Interviewer: The target is the putative pterin-4-alpha-carbinolamine dehydratase from Legionella pneumophila: MTSDLSSKHCESCEGIGAALNSEQIKNLLPQLNTKWEVTEDNRIIKRAFSFKNFYETMAFVNAIAWIANIENHHPDLEVGYNYCRVHFMTHALNGLTHNDFICAAKIDKLLVD

The starting minibinder is: SSLVLKFFKMTEEELEELAKLIAKIARNLAELFGEDLDTVRYEFARRVIRSLFYVQKAAMGEYGITPKSEEEFEEIFKVFMPSFMKTVRRMEQ

A model of the two together, with the target as the first chain:
């Protein structure tokens, strides 16, 4: 049985040769929650999250930090009093890698009941 | 009212909802990384409360008790944890 993206672990950027091409992205994106979007330049995946208040927003931000620090792969975040917009990119390669999709898949698991 | 409610100026309902969210996320983090659930519950709850404590002090202005030390944080967190665990037990029923 094939493991899903969220069961994988990020690799160091030194081991990654090149950013993903459009065909690879096309195959990976459907494995994420449907609210994830790829920017037109294929460099960023992004998803916005909404909450009731700042306290819940910060709980979510701490969860992202937990994942990012374990995987050593960090998003860019926009955080307001009741929202968190998550952007993943592999800056060293100026594009997307499997690490971006692995971390997004783990974030997809944070809020499941 | 608990010290957490006073310090963060939240209602009891807001604190209960926050506790539910913390508990859900902690369970999912423990599952994602194959880690001990009790350990993740404690550490994640601690990080959330600590981040709220210092962000509120530093960035948003202060409406109430100013933290004096890490020891004061520990006392506040000790008050939070029993309420959090009540919420966890209710969710498990």
């Amino acid at each position: 049985m094939t493991s899903d993206l969220s069961s994988k672990h990020c690799e160091s950027c030194e081991g990654i040769g090149a950013a993903l091409n459009s065909e690879q992205i096309k195959n990976l994106l459907p494995q994420l929650n449907t609210k994830w979007e790829v920017t037109e330049d294929n460099r960023i995946i992004k998803r916005a999250f909404s909450f009731k208040n700042f306290y819940e927003t910060m709980a979510f931000v701490n969860a992202i930090a937990w994942i990012a620090n374990i995987e050593n792969h960090h998003p860019d975040l926009e955080v307001g009093y009741n929202y968190c917009r998550v952007h993943f990119m592999t800056h060293a390669l100026n594009g997307l890698t499997h690490n971006d999709f692995i971390c997004a898949a783990k974030i997809d698991k944070l809020l499941v009941d | 009212s608990s010290l957490v409610l006073k310090f963060f100026k939240m209602t009891e309902e807001e604190l209960e909802e926050l506790a539910k969210l913390i508990a859900k996320i902690a369970r999912n983090l423990a599952e994602l990384f194959g880690e001990d659930l009790d350990t993740v519950r404690y550490e994640f709850a601690r990080r959330v409360i600590r981040s709220l404590f210092y962000v509120q002090k530093a960035a948003m202005g202060e409406y109430g008790i100013t933290p004096k030390s890490e020891e004061e944080f520990e006392e506040i967190f000790k008050v939070f944890m029993p309420s959090f665990m009540k919420t966890v037990r209710r969710m498990e029923q």

Designer: All structures and binding changes here are computed predictions, not measurements.

Interviewer: What does Asn28Asp+Leu52Tyr do to the binder?

Designer: Asn28 hydrogen-bonds to the target backbone at Lys109, Leu110 and Val112, and binder Leu52 rests on target Tyr55 and Met58. The pair is predicted to weaken binding. Asp28 bonds only to the backbone of target Leu111, and Tyr52 loses the methionine contact. Aspartate cannot donate hydrogen bonds as an amide does, which may matter, though neither mutation is tested alone.

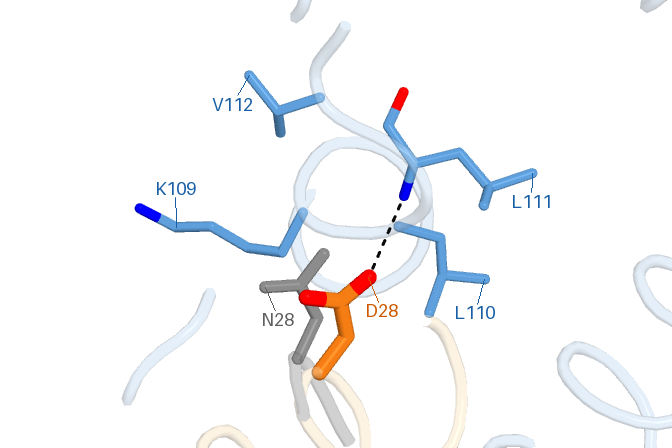
Asn28Asp, with the old side chain gray, the new one orange, and target Lys109 through Val112 blue. The close-ups each come from a single predicted structure, whose polar contacts are dashed; the text goes by what most predictions agree on, which may be fewer bonds.

Interviewer: And Lys24Phe+Glu35Val?

Designer: Lys24 lies along the target's tail, bonding to the Leu111 backbone and forming a salt bridge with Asp113. Binder Glu35 grazes target Trp66 and Ile70. Predicted binding hardly moves. Val35 makes no lasting contact, while Phe24 still covers the tail, so its packing may offset the lost polar bonds.

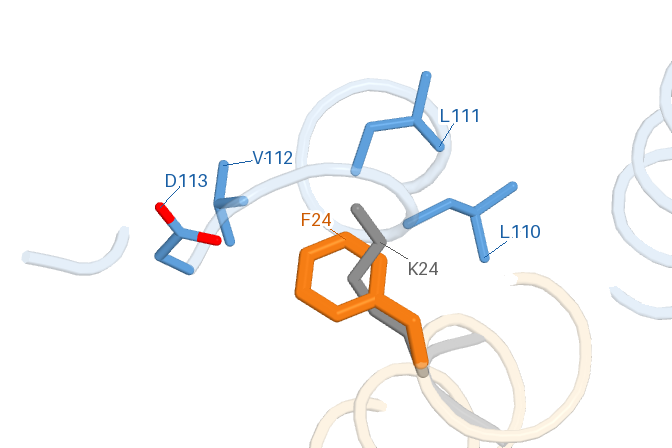
Lys24Phe beside target Leu110 through Asp113.

Interviewer: How about Phe33Lys+Phe44Leu+Leu52Tyr?

Designer: Phe33 touches target Trp66, Ile67, Ile70 and Lys106; Phe44 touches target Asn62, Ala63 and Trp66; Leu52 meets target Tyr55 and Met58. The calculation is indifferent. Lys33 and Leu44 reach fewer neighbors but keep the tryptophan, and Tyr52 adds a bond to the backbone of target Tyr55, possibly compensating.

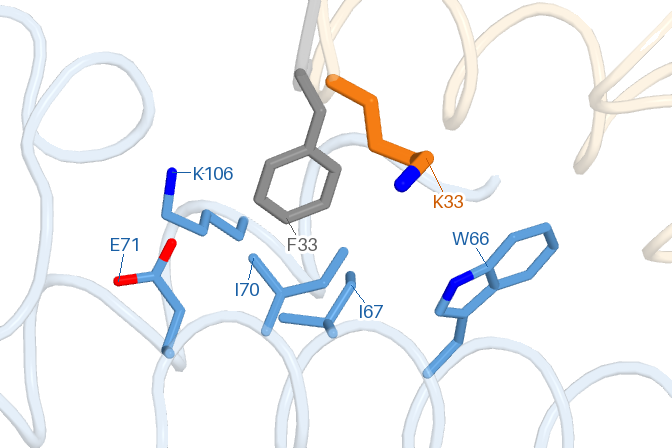
Phe33Lys with target Trp66, Ile67, Ile70 and Lys106.

Interviewer: What happens with Lys9Gly+Val55Ala?

Designer: Lys9, in a loop, brushes target Tyr55, and Val55, in the binder's third helix, leans on target Phe54. The variant is predicted to match the parent. Gly9 stays peripheral and Ala55 scarcely reaches the phenylalanine, but binder Leu52 and Ala58 now contact it, perhaps filling in.

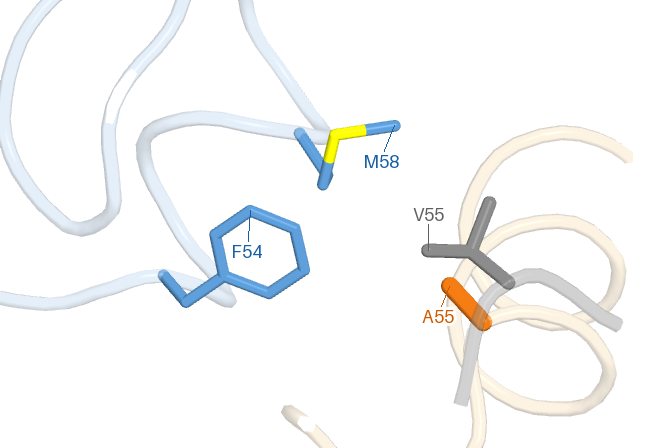
Val55Ala near target Phe54 and Met58.

Interviewer: What about Met10Tyr+Glu35Leu?

Designer: Both sit in loops, Met10 against target Tyr55 and Glu35 skimming target Trp66 and Ile70. Expected binding stays level. Tyr10 adds target Asn53 and a hydrogen bond to target Tyr81, and Leu35 settles on the tryptophan. Losses elsewhere, including binder Glu17's salt bridge to target Lys52, may cancel those gains.

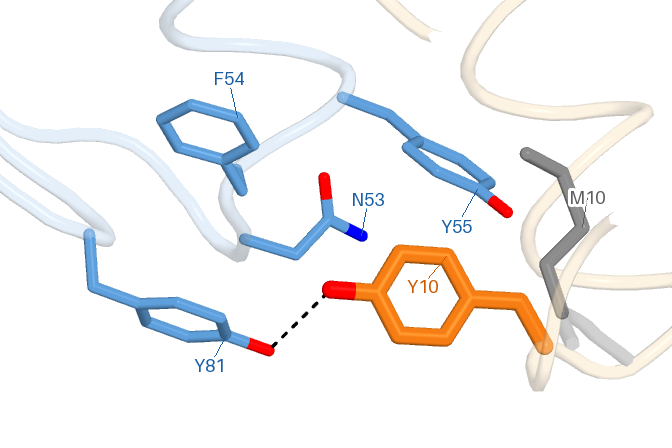
Met10Tyr among target Asn53, Phe54, Tyr55 and Tyr81.

Interviewer: And Glu14Asp+Asp38Glu?

Designer: Glu14 only just reaches target Asn53, and Asp38 has no stable partner on the target. The calculation sees little difference. Asp14 forms a salt bridge with target Lys52 as binder Glu17 loses its own, which looks like one acid replacing another. Glu38 remains unengaged.

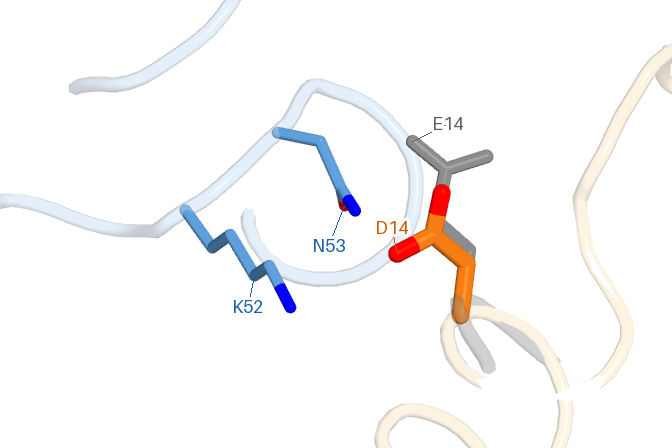
Glu14Asp near target Lys52 and Asn53.

Interviewer: How does Lys9Met+Leu32Glu+Ser51Asn fare?

Designer: Lys9 grazes target Tyr55, Leu32 lies against target Lys106 and Lys109, and Ser51 hydrogen-bonds to target Asn62. Predicted binding is essentially unchanged. Met9 stays marginal, Glu32 pairs with target Lys106 but leaves the other lysine, and Asn51 keeps contact without the hydrogen bond. The new salt bridge may simply repay what is lost.

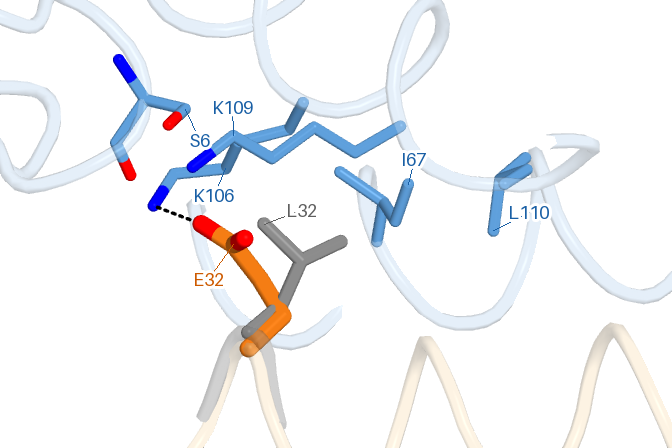
Leu32Glu with target Lys106, Lys109 and Leu110.

Interviewer: What of Leu18Phe+Met60Gln+Val88Ile?

Designer: Leu18, in the second helix, contacts target Tyr55 and Glu56; the other two lie off the interface. This comes out even in the calculation. Phe18 retains only the tyrosine, so the larger ring seems to find no additional surface to cover.

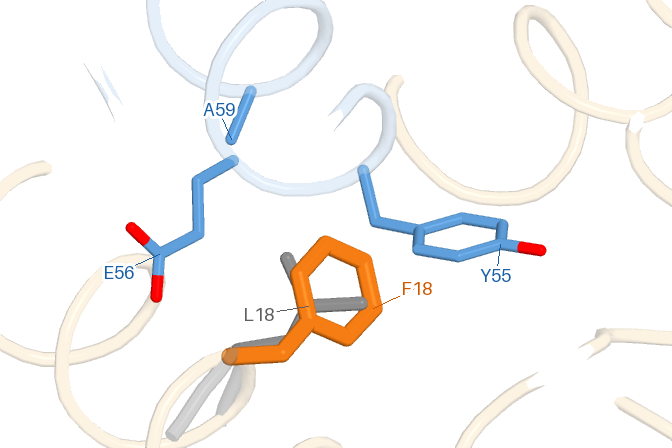
Leu18Phe beside target Tyr55, Glu56 and Ala59.

Interviewer: And Ile25Leu+Phe33Arg+Val48Tyr?

Designer: Ile25 touches target Ala63 and Leu111, Phe33 covers the patch around target Trp66, and Val48 meets target Ala59 and Asn62. No real change in binding is predicted. Leu25 spreads across target Ala59, Phe60, Ala63 and Leu110, and Tyr48 bonds to the backbone of target Tyr55. Arg33 gives up target Ile67 and Lys106, so the effects may balance.

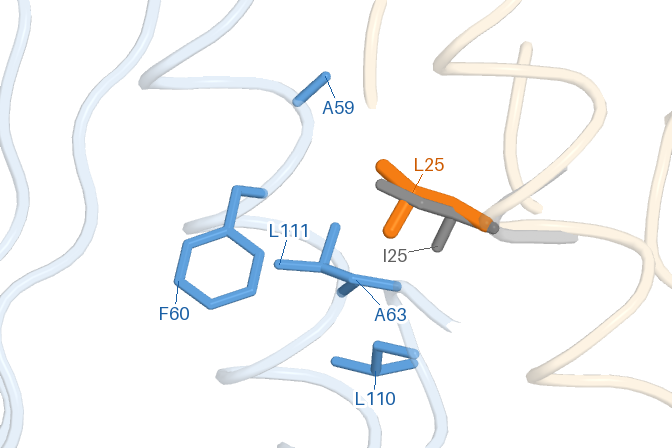
Ile25Leu among target Ala59, Phe60, Ala63, Leu110 and Leu111.

Interviewer: What does Phe44Ile+Arg47Met do?

Designer: Both third-helix residues press against target Trp66, and Phe44 also meets target Asn62 and Ala63. The variant is disfavored by the calculation. Both replacements touch the target's Asn62 and Trp66, but neither reaches Ala63. Branched isoleucine may fit poorly, or methionine may be a poor substitute for arginine against the aromatic ring.

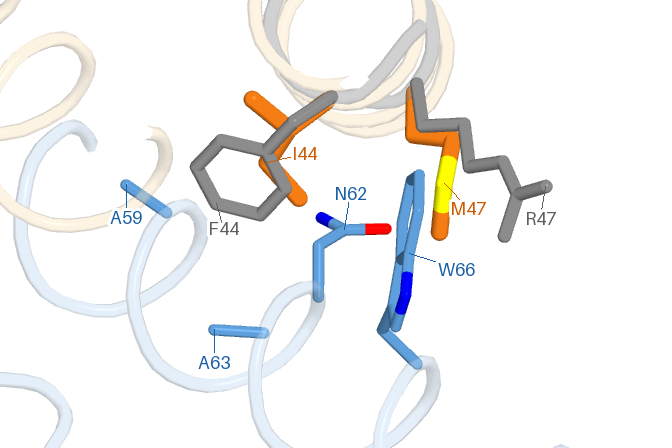
Phe44Ile+Arg47Met with target Asn62, Ala63 and Trp66.

Interviewer: How about Asn28Leu+Val48Tyr?

Designer: Asn28 holds the backbone of the target's tail, and Val48 sits on target Ala59 and Asn62. Weaker binding is predicted. Leu28 merely touches target Leu110, and binder Lys24 also lets go of target Leu111. Tyr48 again bonds to the backbone of target Tyr55. Since that tyrosine appears in a neutral variant too, the missing amide is the likelier cause.

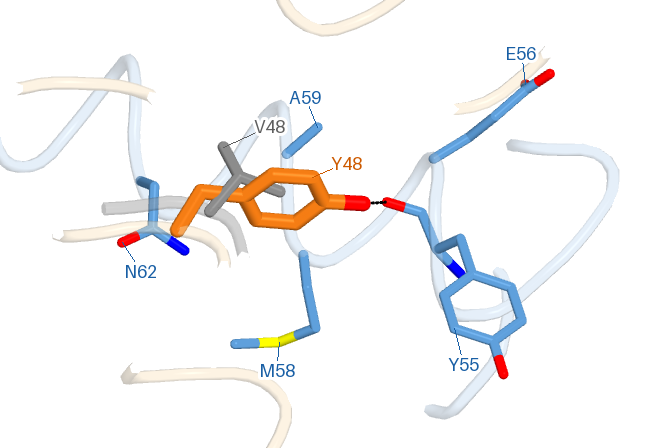
Val48Tyr near target Tyr55, Met58, Ala59 and Asn62.

Interviewer: And Thr39Glu+Glu71Lys?

Designer: These lie in the third and fourth helices, neither in regular contact with the target. The pair is slightly favored by the calculation and becomes the parent. The new residues also stay off the interface. Binder Glu35 gains a hydrogen bond to target Trp66, but any link to the mutations would be indirect.

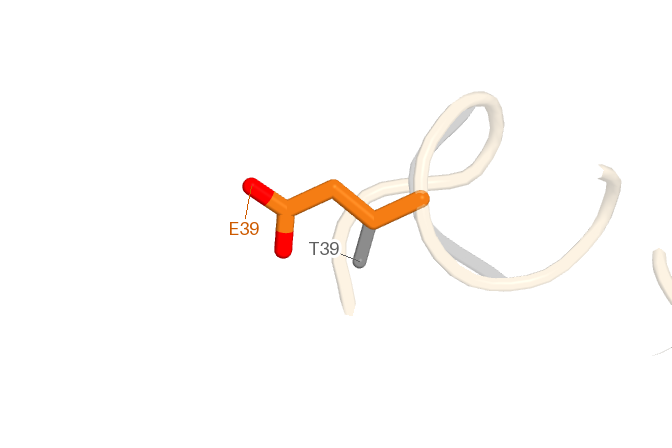
Thr39Glu, with no target residue close enough to draw.

Interviewer: On that parent, what about Glu43Val+Arg47Tyr?

Designer: Glu43 and Arg47 both rest on target Trp66. Together the mutations are predicted to strengthen binding, and both carry forward. Val43 stays on the tryptophan, whereas Tyr47 leaves it and only grazes target Asn62. Binder Glu35 loses its new bond, and binder Val55 slips off target Phe54. A nonpolar valine plausibly suits the tryptophan ring better than an acid, though its effect is not isolated.

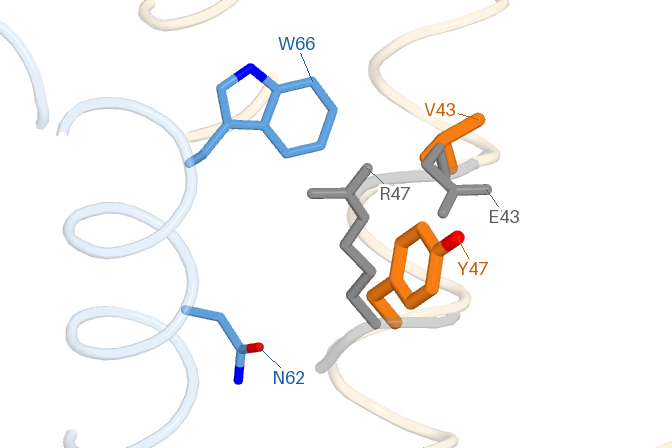
Glu43Val+Arg47Tyr beside target Asn62 and Trp66.

Interviewer: What happens with Lys9Gly+Ala19Leu?

Designer: Lys9 brushes target Tyr55, and Ala19, in the second helix, has no consistent target contact. The calculation disfavors this pair. Neither position changes its contacts, yet binder Val48 and Ser51 lose target Asn62. Lys9Gly is tolerated in an earlier combination, so the bulkier Leu19 may be shifting the helices.

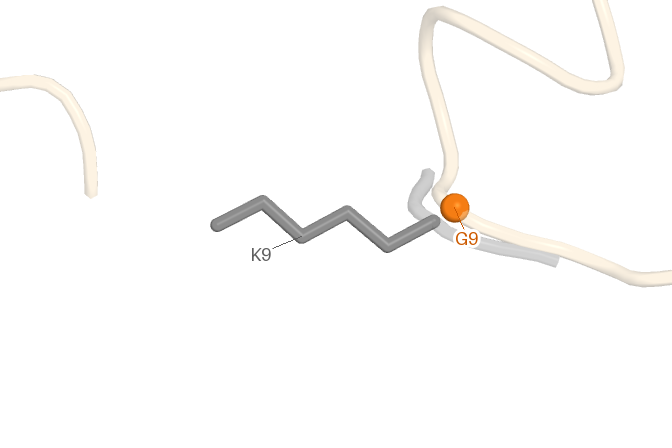
Lys9Gly, with no target residue within drawing range.

Interviewer: And Ile22Thr+Lys24Asn?

Designer: Ile22 lightly touches target Ala59, while Lys24 spans target Leu111 through Asp113. This is predicted to weaken binding. Thr22 remains marginal, and Asn24 bonds to the backbone of target Val112 but loses the packing and salt bridge. Given the neutral variant containing Phe24, reach may matter more than charge there. The polar threonine could also contribute.

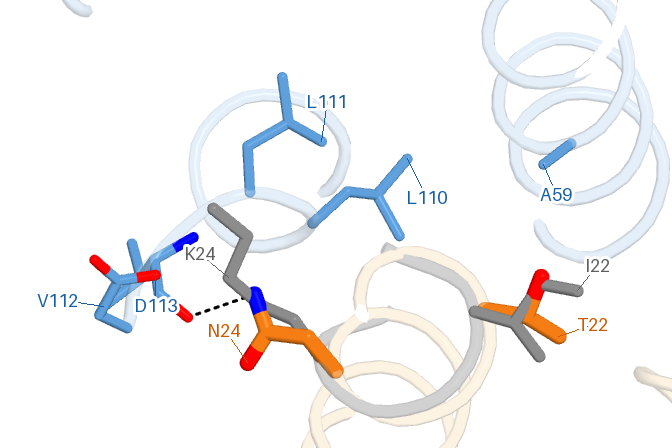
Ile22Thr+Lys24Asn with target Ala59 and Leu110 through Asp113.

Interviewer: How does Tyr47Arg+Val55Ala+Lys68Glu fare?

Designer: Tyr47 skims target Asn62, and in this parent neither Val55 nor Lys68 holds a target contact. The variant is favored by the calculation and becomes the parent. The restored Arg47 lies on target Trp66 again, while Ala55 and Glu68 stay clear. Arginine's flat, charged end suits aromatic rings, a plausible explanation, although the other mutations may share the credit.

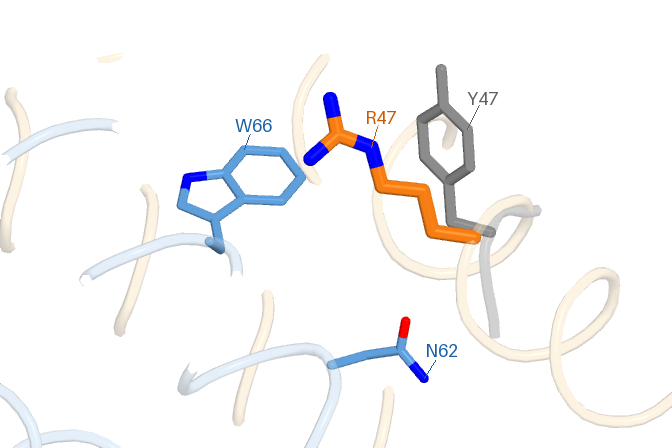
Tyr47Arg beside target Asn62 and Trp66.

Interviewer: What about Glu17Ser+Ile65Pro?

Designer: Glu17 pairs with target Lys52 but sits near the like-charged target Glu56. Ile65 occupies a binder loop off the interface. Predicted binding holds steady. Pro65 makes no lasting contact, and Ser17 hydrogen-bonds to both target residues, probably trading away an attraction and a repulsion together.

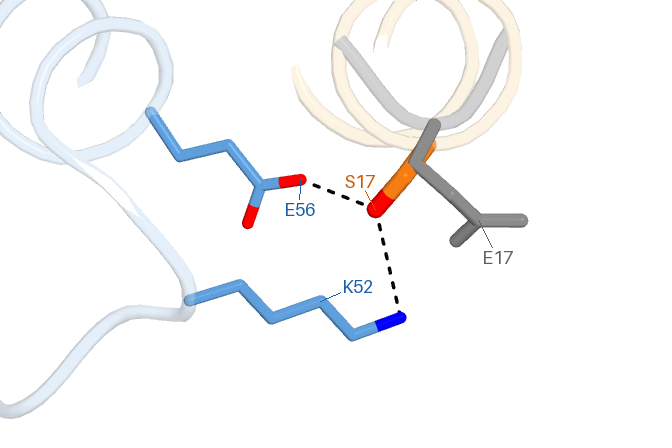
Glu17Ser with target Lys52 and Glu56.

Interviewer: And Glu14Asp+Glu17Ser+Lys71Ala?

Designer: Glu14 grazes target Asn53 and Tyr55, Glu17 bridges to target Lys52, and Lys71 has no target partner. The calculation shows no preference, so the parent stays. Ser17 bonds to target Glu56, while binder Asp14 and Glu13 both pair with target Lys52, suggesting that several acids can serve it.

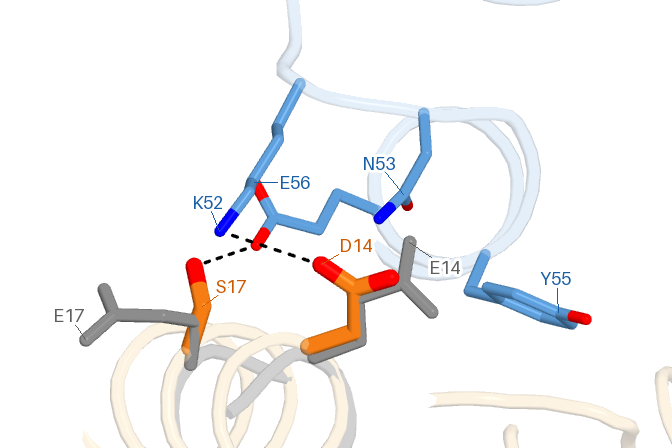
Glu14Asp+Glu17Ser near target Lys52, Asn53, Tyr55 and Glu56.

Interviewer: Which design comes out best overall?

Designer: The one carrying Thr39Glu+Glu43Val+Val55Ala+Lys68Glu+Glu71Lys, with Arg47 restored. It is predicted to bind far better than the start, with a confidently modelled interface.

Its sequence is: SSLVLKFFKMTEEELEELAKLIAKIARNLAELFGEDLDEVRYVFARRVIRSLFYAQKAAMGEYGITPESEKEFEEIFKVFMPSFMKTVRRMEQ

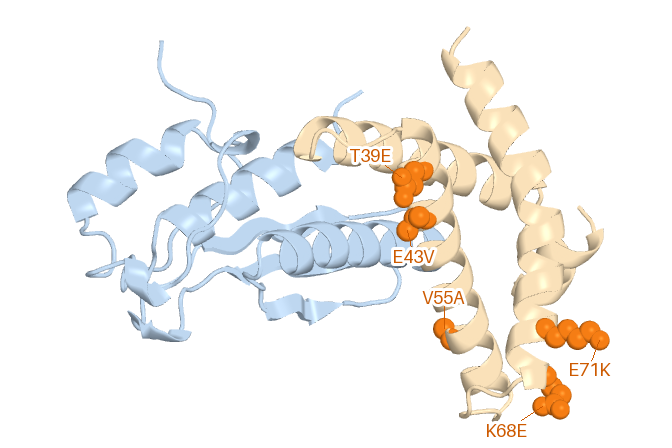
The final complex, target pale blue and binder pale orange, with side chains that differ from the start as orange spheres.

Interviewer: So what does this target want from a binder?

Designer: The predictions favor a largely nonpolar surround for target Trp66, supplied by binder Leu29, Phe33, Val40, Val43 and Phe44, with Arg47 against the ring. At the target's tail, they favor a hydrogen-bonding amide at binder position 28 and a long or large side chain at 24. Binder Met10, Leu18 and Leu52 give target Tyr55 hydrophobic company, while an acid at binder position 14 or 17 can meet target Lys52.

The calculation disfavors variants that replace binder Asn28, shorten Lys24 to asparagine, combine Ile44 with Met47, or pair Leu19 with Gly9. All were changed in combination, so individual blame is an inference. Extra contacts alone are a poor guide, since they often arrive with losses elsewhere and leave predicted binding where it was.